# Changing a minibinder against a bacterial acetyltransferase

The target was bacterial ribosomal-protein-alanine N-acetyltransferase, an enzyme that acetylates the amino terminus of a ribosomal protein. Its binding site spanned several strands and their neighboring helices and loops, mixing hydrophobic side chains with acidic and basic ones.

Target sequence: MSRVREQSQYFDHVAIRRAVASDIDAVYSIAAAGKLESWSRGSYVNYTRRENAVFLVAETDKICGFVVAGVFPAAREAEIHNIAVAPEYRRRGIASQLLREISKFLAAGKIENLFLEVRESNIPAIKTYEKCGFEIIGRRPDFYADPPEDAFIMRKSLTCKTL

Starting sequence of the 77-residue helical binder: MKTKKEEVEELKEKGKKEAFKYYKEGEVKFAHSVLFYYGYLAAQKAGIKLNLEEWLKYKWFLRDKFNEWAKKELKKQ

Folding the sequences together gives this model.
């Protein structure tokens, strides 16, 4: 009889890949829901083609998250410019997966240091970044506006085997 | 024929000019990345070696100085 076709879910994992222009409507919507800085759709499209950037999306049956880094090869460093996960997909480790994958891409490109800024009050994000190998290395006073807030500057060394 | 000092200043000026192209389009973080790239090249041309802490302080200085200048430049239209 048919004992093979139980409910094979046709997915329950996240694939991470480079973003393409057709992803941008989804990325823009995720960014808006996360209240990230107001980037235009055009800016996101530019990042899909920009040589000194890495732009990854997380995908199940649809785009559920993304990460964008600017890359600075001469100094062997990169900076996270935006990262977000769709609200209905949060708390499933997708942000950590995005951070791990972009670290692998950057390390393969001989990048040695990955940086980000974060509001000092954003404890959940800071904890996620620490789990991914980032450490606080400094603080910038009044870095953010609306409301004004200091930023922690965080760094991950990509020359260490930390994932 | 250009001196080393002239080449350094040209790199700094080019970095500011290129960064502003992105800044006025609202891509502020990428503008800063471009600014840092040229600041790094200028330091290399000048024979200046910076450890990580010194490099971070220099980037922060470049960013702040550029932002002050760029805000004024935008008001000129």
């Amino acid at each position: 009889m048919s004992r093979v076709r139980e409910q094979s879910q046709y997915f329950d994992h996240v694939a991470i890949r480079r973003a393409v222009a057709s992803d941008i409507d989804a990325v823009y919507s995720i960014a808006a829901a996360g209240k990230l800085e107001s980037w235009s759709r055009g800016s996101y499209v530019n990042y899909t083609r920009r040589e000194n950037a890495v732009f990854l999306v997380a995908e199940t049956d649809k785009i559920c998250g993304f990460v964008v880094a600017g890359v600075f090869p001469a100094a062997r460093e990169a900076e996270i410019h935006n990262i977000a996960v769709a609200p209905e997909y949060r708390r499933r480790g997708i942000a950590s997966q995005l951070l791990r994958e972009i670290s692998k891409f950057l390390a393969a490109g001989k990048i040695e240091n990955l940086f980000l800024e974060v509001r000092e009050s954003n404890i959940p994000a800071i904890k996620t970044y620490e789990k991914c190998g980032f450490e606080i290395i400094g603080r910038r006073p009044d870095f953010y506006a609306d409301p004004p807030e200091d930023a922690f500057i965080m760094r991950k060394s990509l020359t260490c085997k930390t994932l | 024929m250009k001196t080393k000092k002239e080449e350094v200043e040209e790199l700094k000026e080019k970095g500011k000019k290129e960064a502003f192209k992105y800044y006025k389009e609202g891509e502020v973080k990428f503008a800063h990345s471009v600014l840092f790239y040229y600041g790094y090249l200028a330091a290399q041309k000048a024979g200046i070696k910076l450890n990580l802490e010194e490099w971070l302080k220099y980037k922060w200085f470049l960013r702040d100085k550029f932002n002050e200048w760029a805000k004024k430049e935008l008001k000129k239209q």

All complexes described here were modeled, and their binding outcomes were predicted rather than measured. Each mutant was made from, and compared with, the best design so far, called the parent.

## A43V

Binder A43, in helix 2, had no steady contact with the target. A43V left the design an about equally good binder in the prediction. Valine was also out of reach, although binder K29 gained a hydrogen bond to the backbone of target H81. The parent was retained.

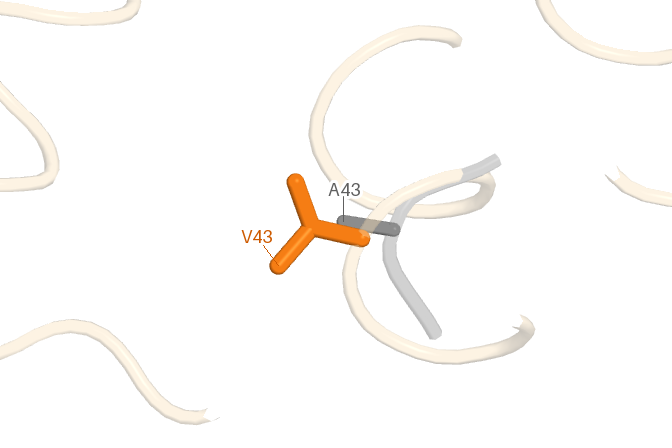
A43V is shown with the old side chain gray and the new one orange; target residues, blue in other close-ups, are too distant to appear. Only one of the repeated predictions is pictured each time, with dashes for its possible hydrogen bonds; the text counts only contacts that most of the models share.

## W55K/L56M

In helix 3, binder W55 lay against target F72 and hydrogen-bonded to target E77, while binder L56 touched target F115. The binder with W55K/L56M was predicted to underperform the parent by a wide margin and could not be placed reliably. Losing the indole ring was a plausible cause, but the two changes were not separated.

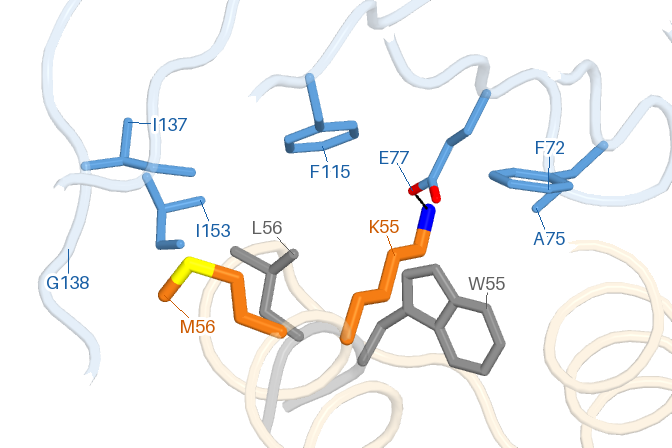
W55K/L56M is shown with target F72, E77, F115 and I137.

## E27D/W55I

Binder E27, in a loop, touched and hydrogen-bonded to target S43 and formed a salt bridge with target R50; binder W55 met target F72 and E77. After E27D/W55I, the binder showed a loss in predicted affinity.

The shorter aspartate kept the hydrogen bond but not the salt bridge, and isoleucine only grazed target E77. Binder Y40 also lost its packing against target A74. These losses probably outweighed a new salt bridge from binder K59 to target E79.

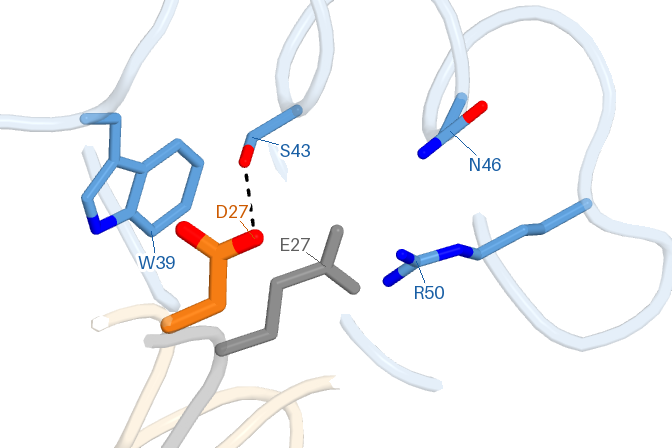
E27D is shown with target W39, S43, N46 and R50.

## F61Y

Binder F61, in helix 3, made no lasting target contact. With F61Y included, the binder was expected to track the parent closely. The added hydroxyl found no partner on the target, and the change was not kept.

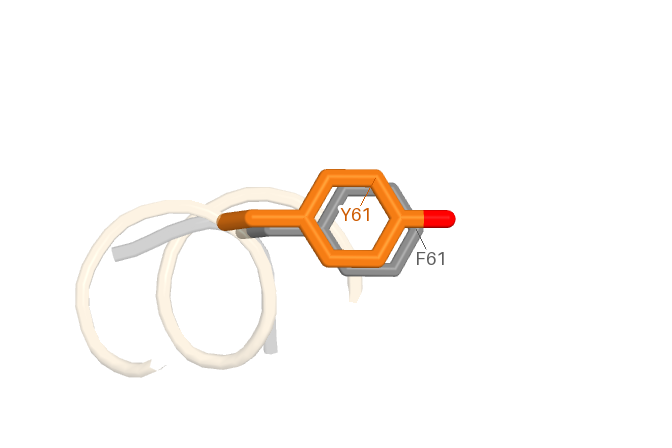
F61Y is shown with no target residue near enough to draw.

## E27Y/D64A

Binder E27 and D64, the latter in helix 3, formed salt bridges with target R50 and R140, respectively. When it came to E27Y/D64A, predicted binding got much worse, and no dependable arrangement emerged. Removing two acidic partners of target arginines was the likely reason.

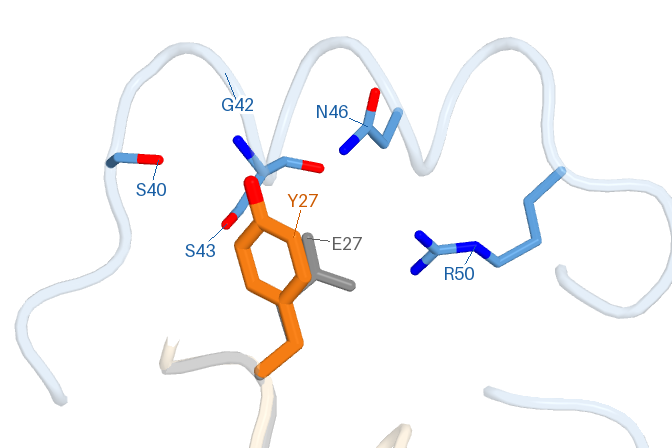
E27Y is overlaid on the parent's pose beside target S43, N46 and R50.

## L56W

Binder L56 rested against target F115. L56W left the design a weaker binder in the model. Yet tryptophan reached target F115, I137 and I153, and binder K29 gained a hydrogen bond to the backbone of target H81. The contacts did not explain the loss: touching more of the target was no guarantee of improvement.

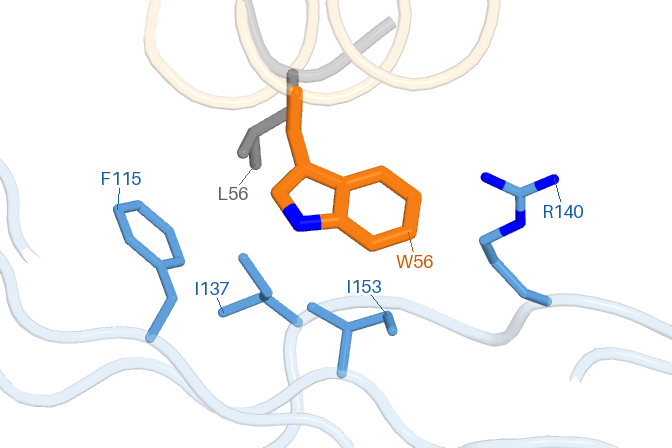
L56W is shown with target F115, I137, R140 and I153.

## E27R/L52R

Binder E27 paired with target R50, and binder L52, in helix 3, lay against target R155. The binder with E27R/L52R fell far below the parent in predicted binding. Its placement was uncertain, but both changes put positive charge where a target arginine had been the neighbor, suggesting repulsion.

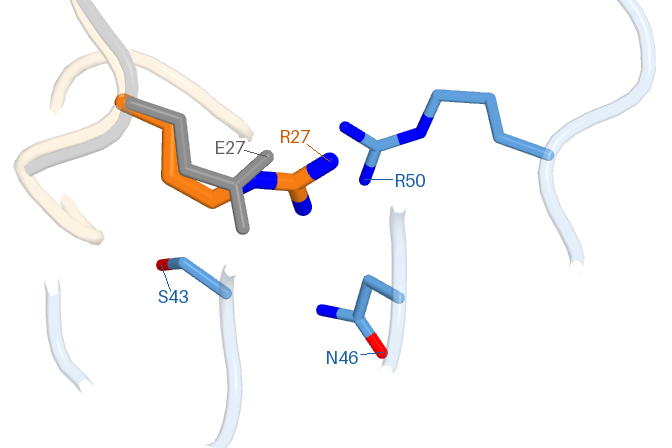
E27R is overlaid on the parent's pose beside target S43, N46 and R50.

## E27L/S33R

Binder E27 engaged target S43 and R50, while binder S33, in helix 2, only brushed target E79 and H81. After E27L/S33R, computed affinity dropped sharply, with no trustworthy binding geometry. Leucine could not form a salt bridge, and arginine may have been too large for the serine's space.

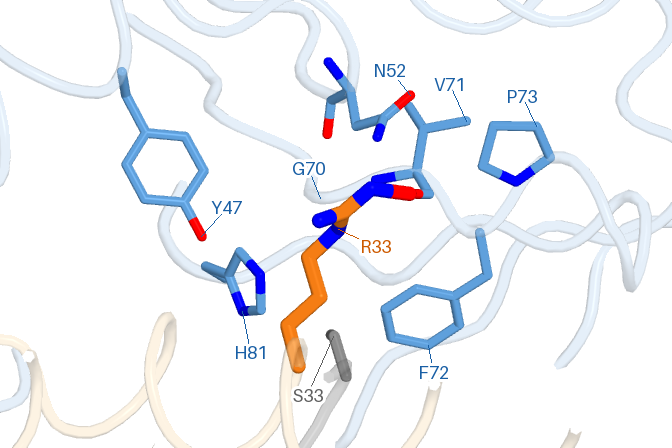
S33R is shown with target Y47, G70, V71, F72 and H81.

## E27W

E27W replaced only the binder glutamate that held target S43 and R50. As long as it was included, the binder was predicted to underperform the parent badly. The model found no convincing placement. This single change showed that position 27 mattered by itself, probably through its acidic group.

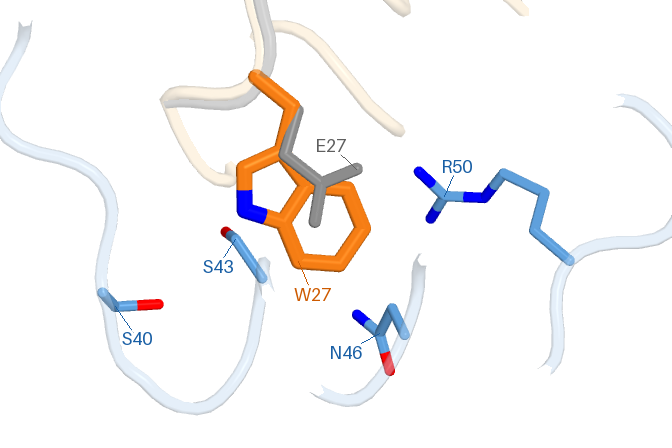
E27W is overlaid on the parent's pose beside target S40, S43, N46 and R50.

## E27K/F36P

Binder E27 paired with target R50, and binder F36, in helix 2, leaned on target F72. With E27K/F36P, modeled binding got far worse, and the complex was poorly defined. Lysine reversed the charge, while proline, lacking a backbone amide hydrogen, may have disrupted the helix.

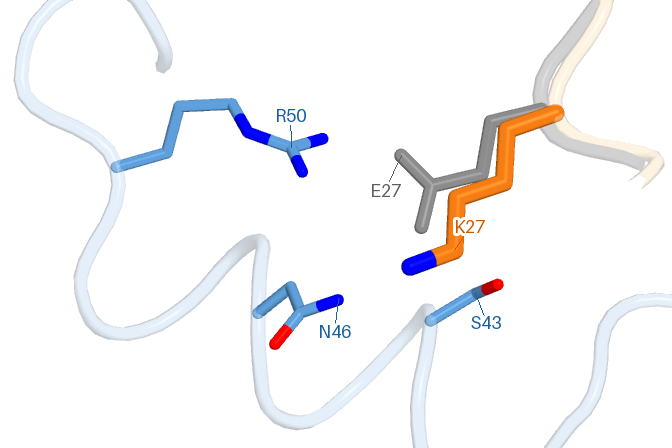
E27K is overlaid on the parent's pose beside target S43, N46 and R50.

## F30S

Binder F30, in helix 2, nestled against target Y47, R50 and H81. F30S left the binder weaker by prediction. Serine hydrogen-bonded to target Y47, and binder K29 to the backbone of target H81, but these bonds apparently could not replace the ring's packing.

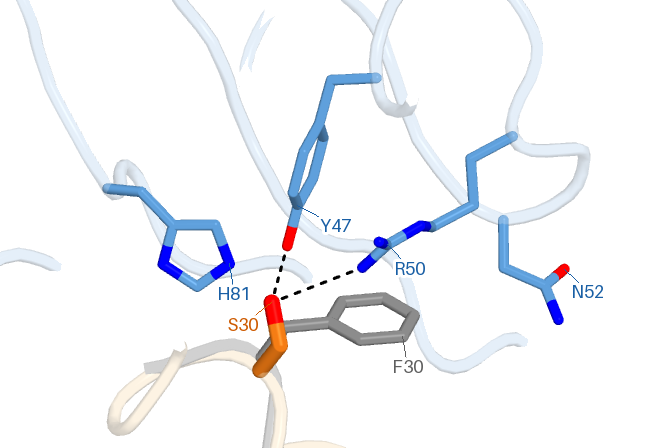
F30S is shown with target Y47, R50, N52 and H81.

## E27F/F30W

Binder E27 contacted target S43 and R50, and binder F30 contacted target Y47, R50 and H81. The binder with E27F/F30W was predicted to underperform the parent.

Tryptophan extended the packing to target N52 and G70, and binder F36 and K59 gained contacts with target E79. The new phenylalanine merely touched target S43, so the lost polar bonds may have outweighed these additions.

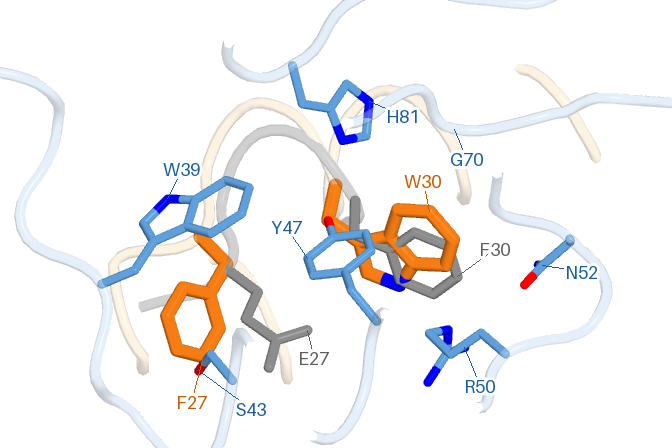
E27F/F30W is shown with target S43, Y47, R50, N52, G70 and H81.

## E27H

E27H put an imidazole ring in place of the binder carboxylate that engaged target S43 and R50. After this change, the binder showed a large loss in predicted affinity and no well-defined position on the target. Histidine, polar but mostly neutral, presumably could not stand in for a negative charge. The starting design remained the parent.

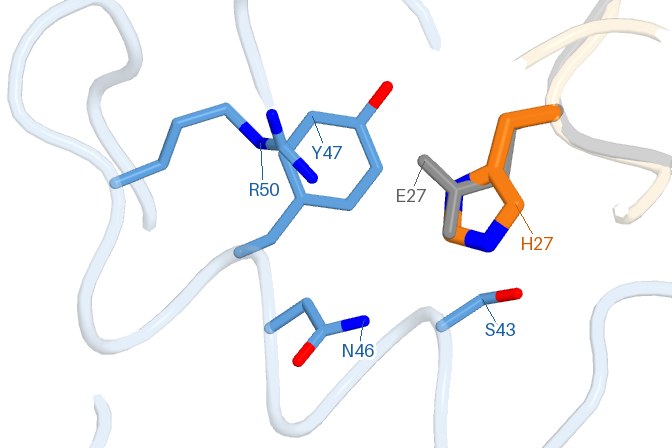
E27H is shown with target S43, N46, Y47 and R50.

## S33T/Y37E

In helix 2, binder S33 skimmed target E79 and H81, and binder Y37 lay against target F72 and A74. With S33T/Y37E included, the binder was predicted to outbind the parent by a wide margin, and this mutant became the new parent.

Threonine fitted against target G70, V71 and F72 and hydrogen-bonded to target H81. Glutamate kept the tyrosine's packing partners and added a hydrogen bond to the backbone of target A74. Binder F30, L41 and W55 gained contacts with target N52, A74 and A75, respectively. Helix 2 seemed to sit more snugly, though neither change could be credited alone.

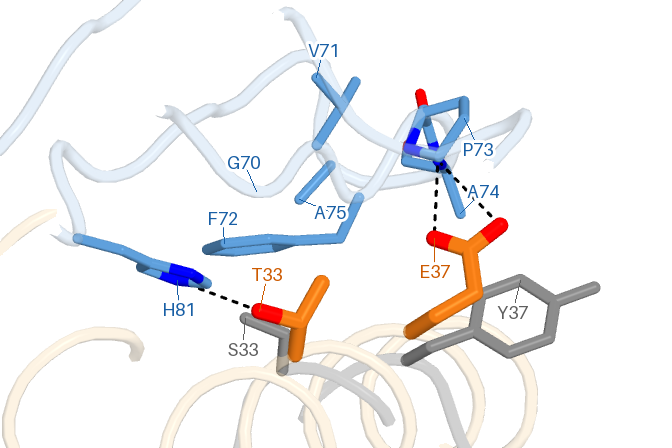
S33T/Y37E is shown with target G70, V71, F72, A74 and H81.

## Y40T

In the new parent, binder Y40, in helix 2, covered target A74 and A75. When it came to Y40T, predicted binding stayed about where it was. Threonine touched both alanines, and binder Q44 gained a hydrogen bond to the backbone of target A74, so the ring appeared dispensable. The change was not carried forward.

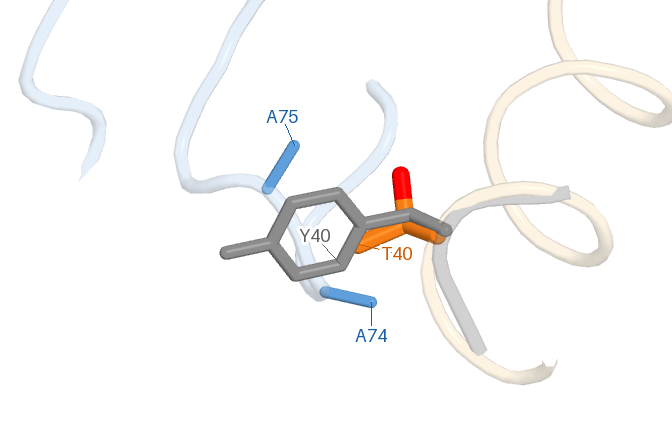
Y40T is shown with target A74 and A75.

## E27L/K29N

Binder E27 now bonded to target N46 as well as S43 and R50. Binder K29, in helix 2, lay against target H81 and hydrogen-bonded to its backbone. E27L/K29N left a far weaker binder in the prediction. Leucine still touched target S43, and asparagine target H81, but the polar bonds at both positions were gone, which probably explained the decline.

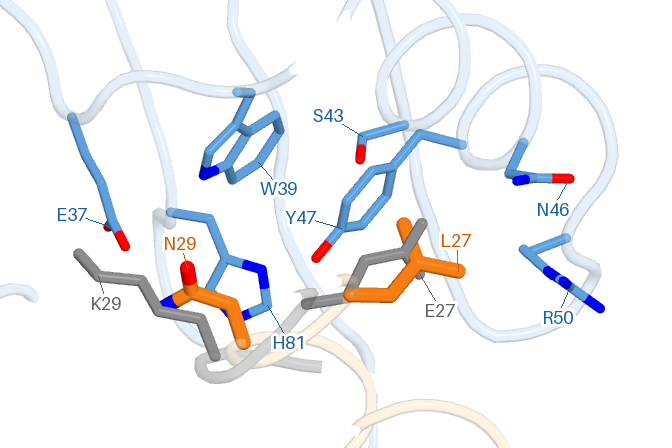
E27L/K29N is shown with target S43, N46, R50 and H81.

## K49V

Binder K49 sat in a loop without persistent target contacts. The binder with K49V roughly matched the parent in computed affinity, presumably because valine also stayed clear of the interface. The parent was kept.

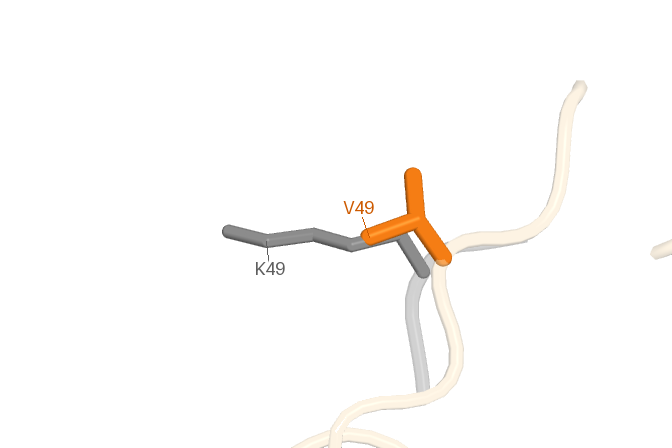
K49V is shown with no target residue near enough to draw.

## L56E

Binder L56 touched target F115 and I137 in this parent. After L56E, the binder showed a gain in predicted affinity, and the change was kept.

Glutamate touched only target I137. Binder W55 gained packing against target F72 and lost it against target E77; binder L52 lost its contact with target F115, and binder K59 its salt bridge to target E79. These contacts did not clearly explain the gain. Attraction to target R140 or R155 was conceivable, but the glutamate formed no salt bridge.

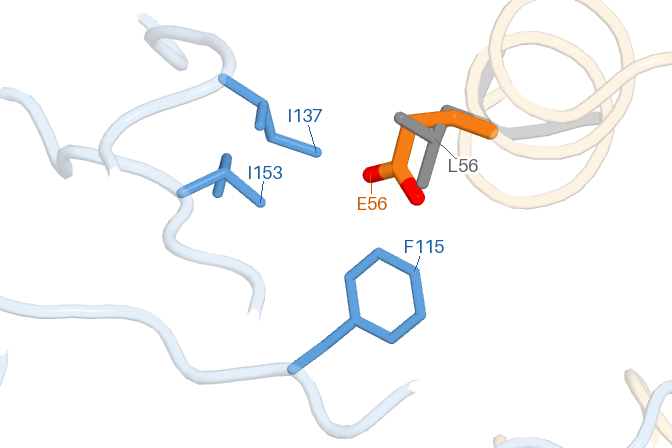
L56E is shown with target F115, I137 and I153.

## S33T/Y37E/L56E and what the target favored

The best design carried S33T/Y37E/L56E. It was predicted to bind far better than the start, with a confidently modeled interface.

Final sequence: MKTKKEEVEELKEKGKKEAFKYYKEGEVKFAHTVLFEYGYLAAQKAGIKLNLEEWEKYKWFLRDKFNEWAKKELKKQ

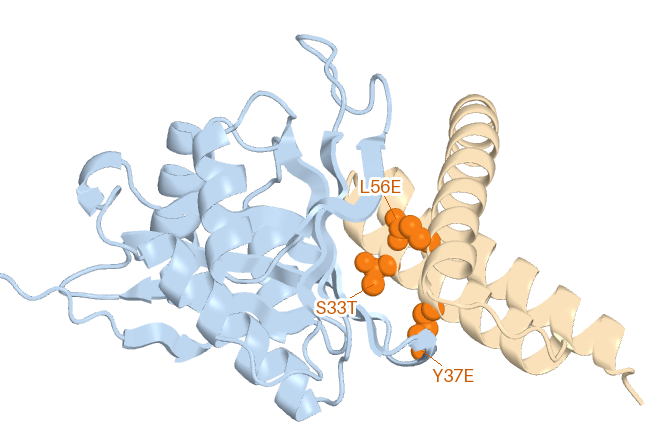
The final complex is shown with the target pale blue, the binder pale orange and the S33T/Y37E/L56E side chains as orange spheres.

The predictions favored glutamate at binder position 27, facing target S43, N46 and R50; every mutant that replaced it fared worse. In helix 2, they favored phenylalanine at 30 against target Y47 and R50, together with compact threonine at 33 and glutamate at 37, which packed around target F72 and hydrogen-bonded to target H81 and the A74 backbone. In helix 3, they favored keeping tryptophan at 55 beside target F72 and E77, and glutamate over leucine at 56.

Binder K29, F36, K59, W60 and R63 also supplied packing or salt bridges, though none was tested alone. The changes tried at binder positions 40, 43, 49 and 61 made little difference. The predictions argued against neutral or positive residues at 27, serine at 30 and bulky tryptophan at 56, even when a substitution added contacts.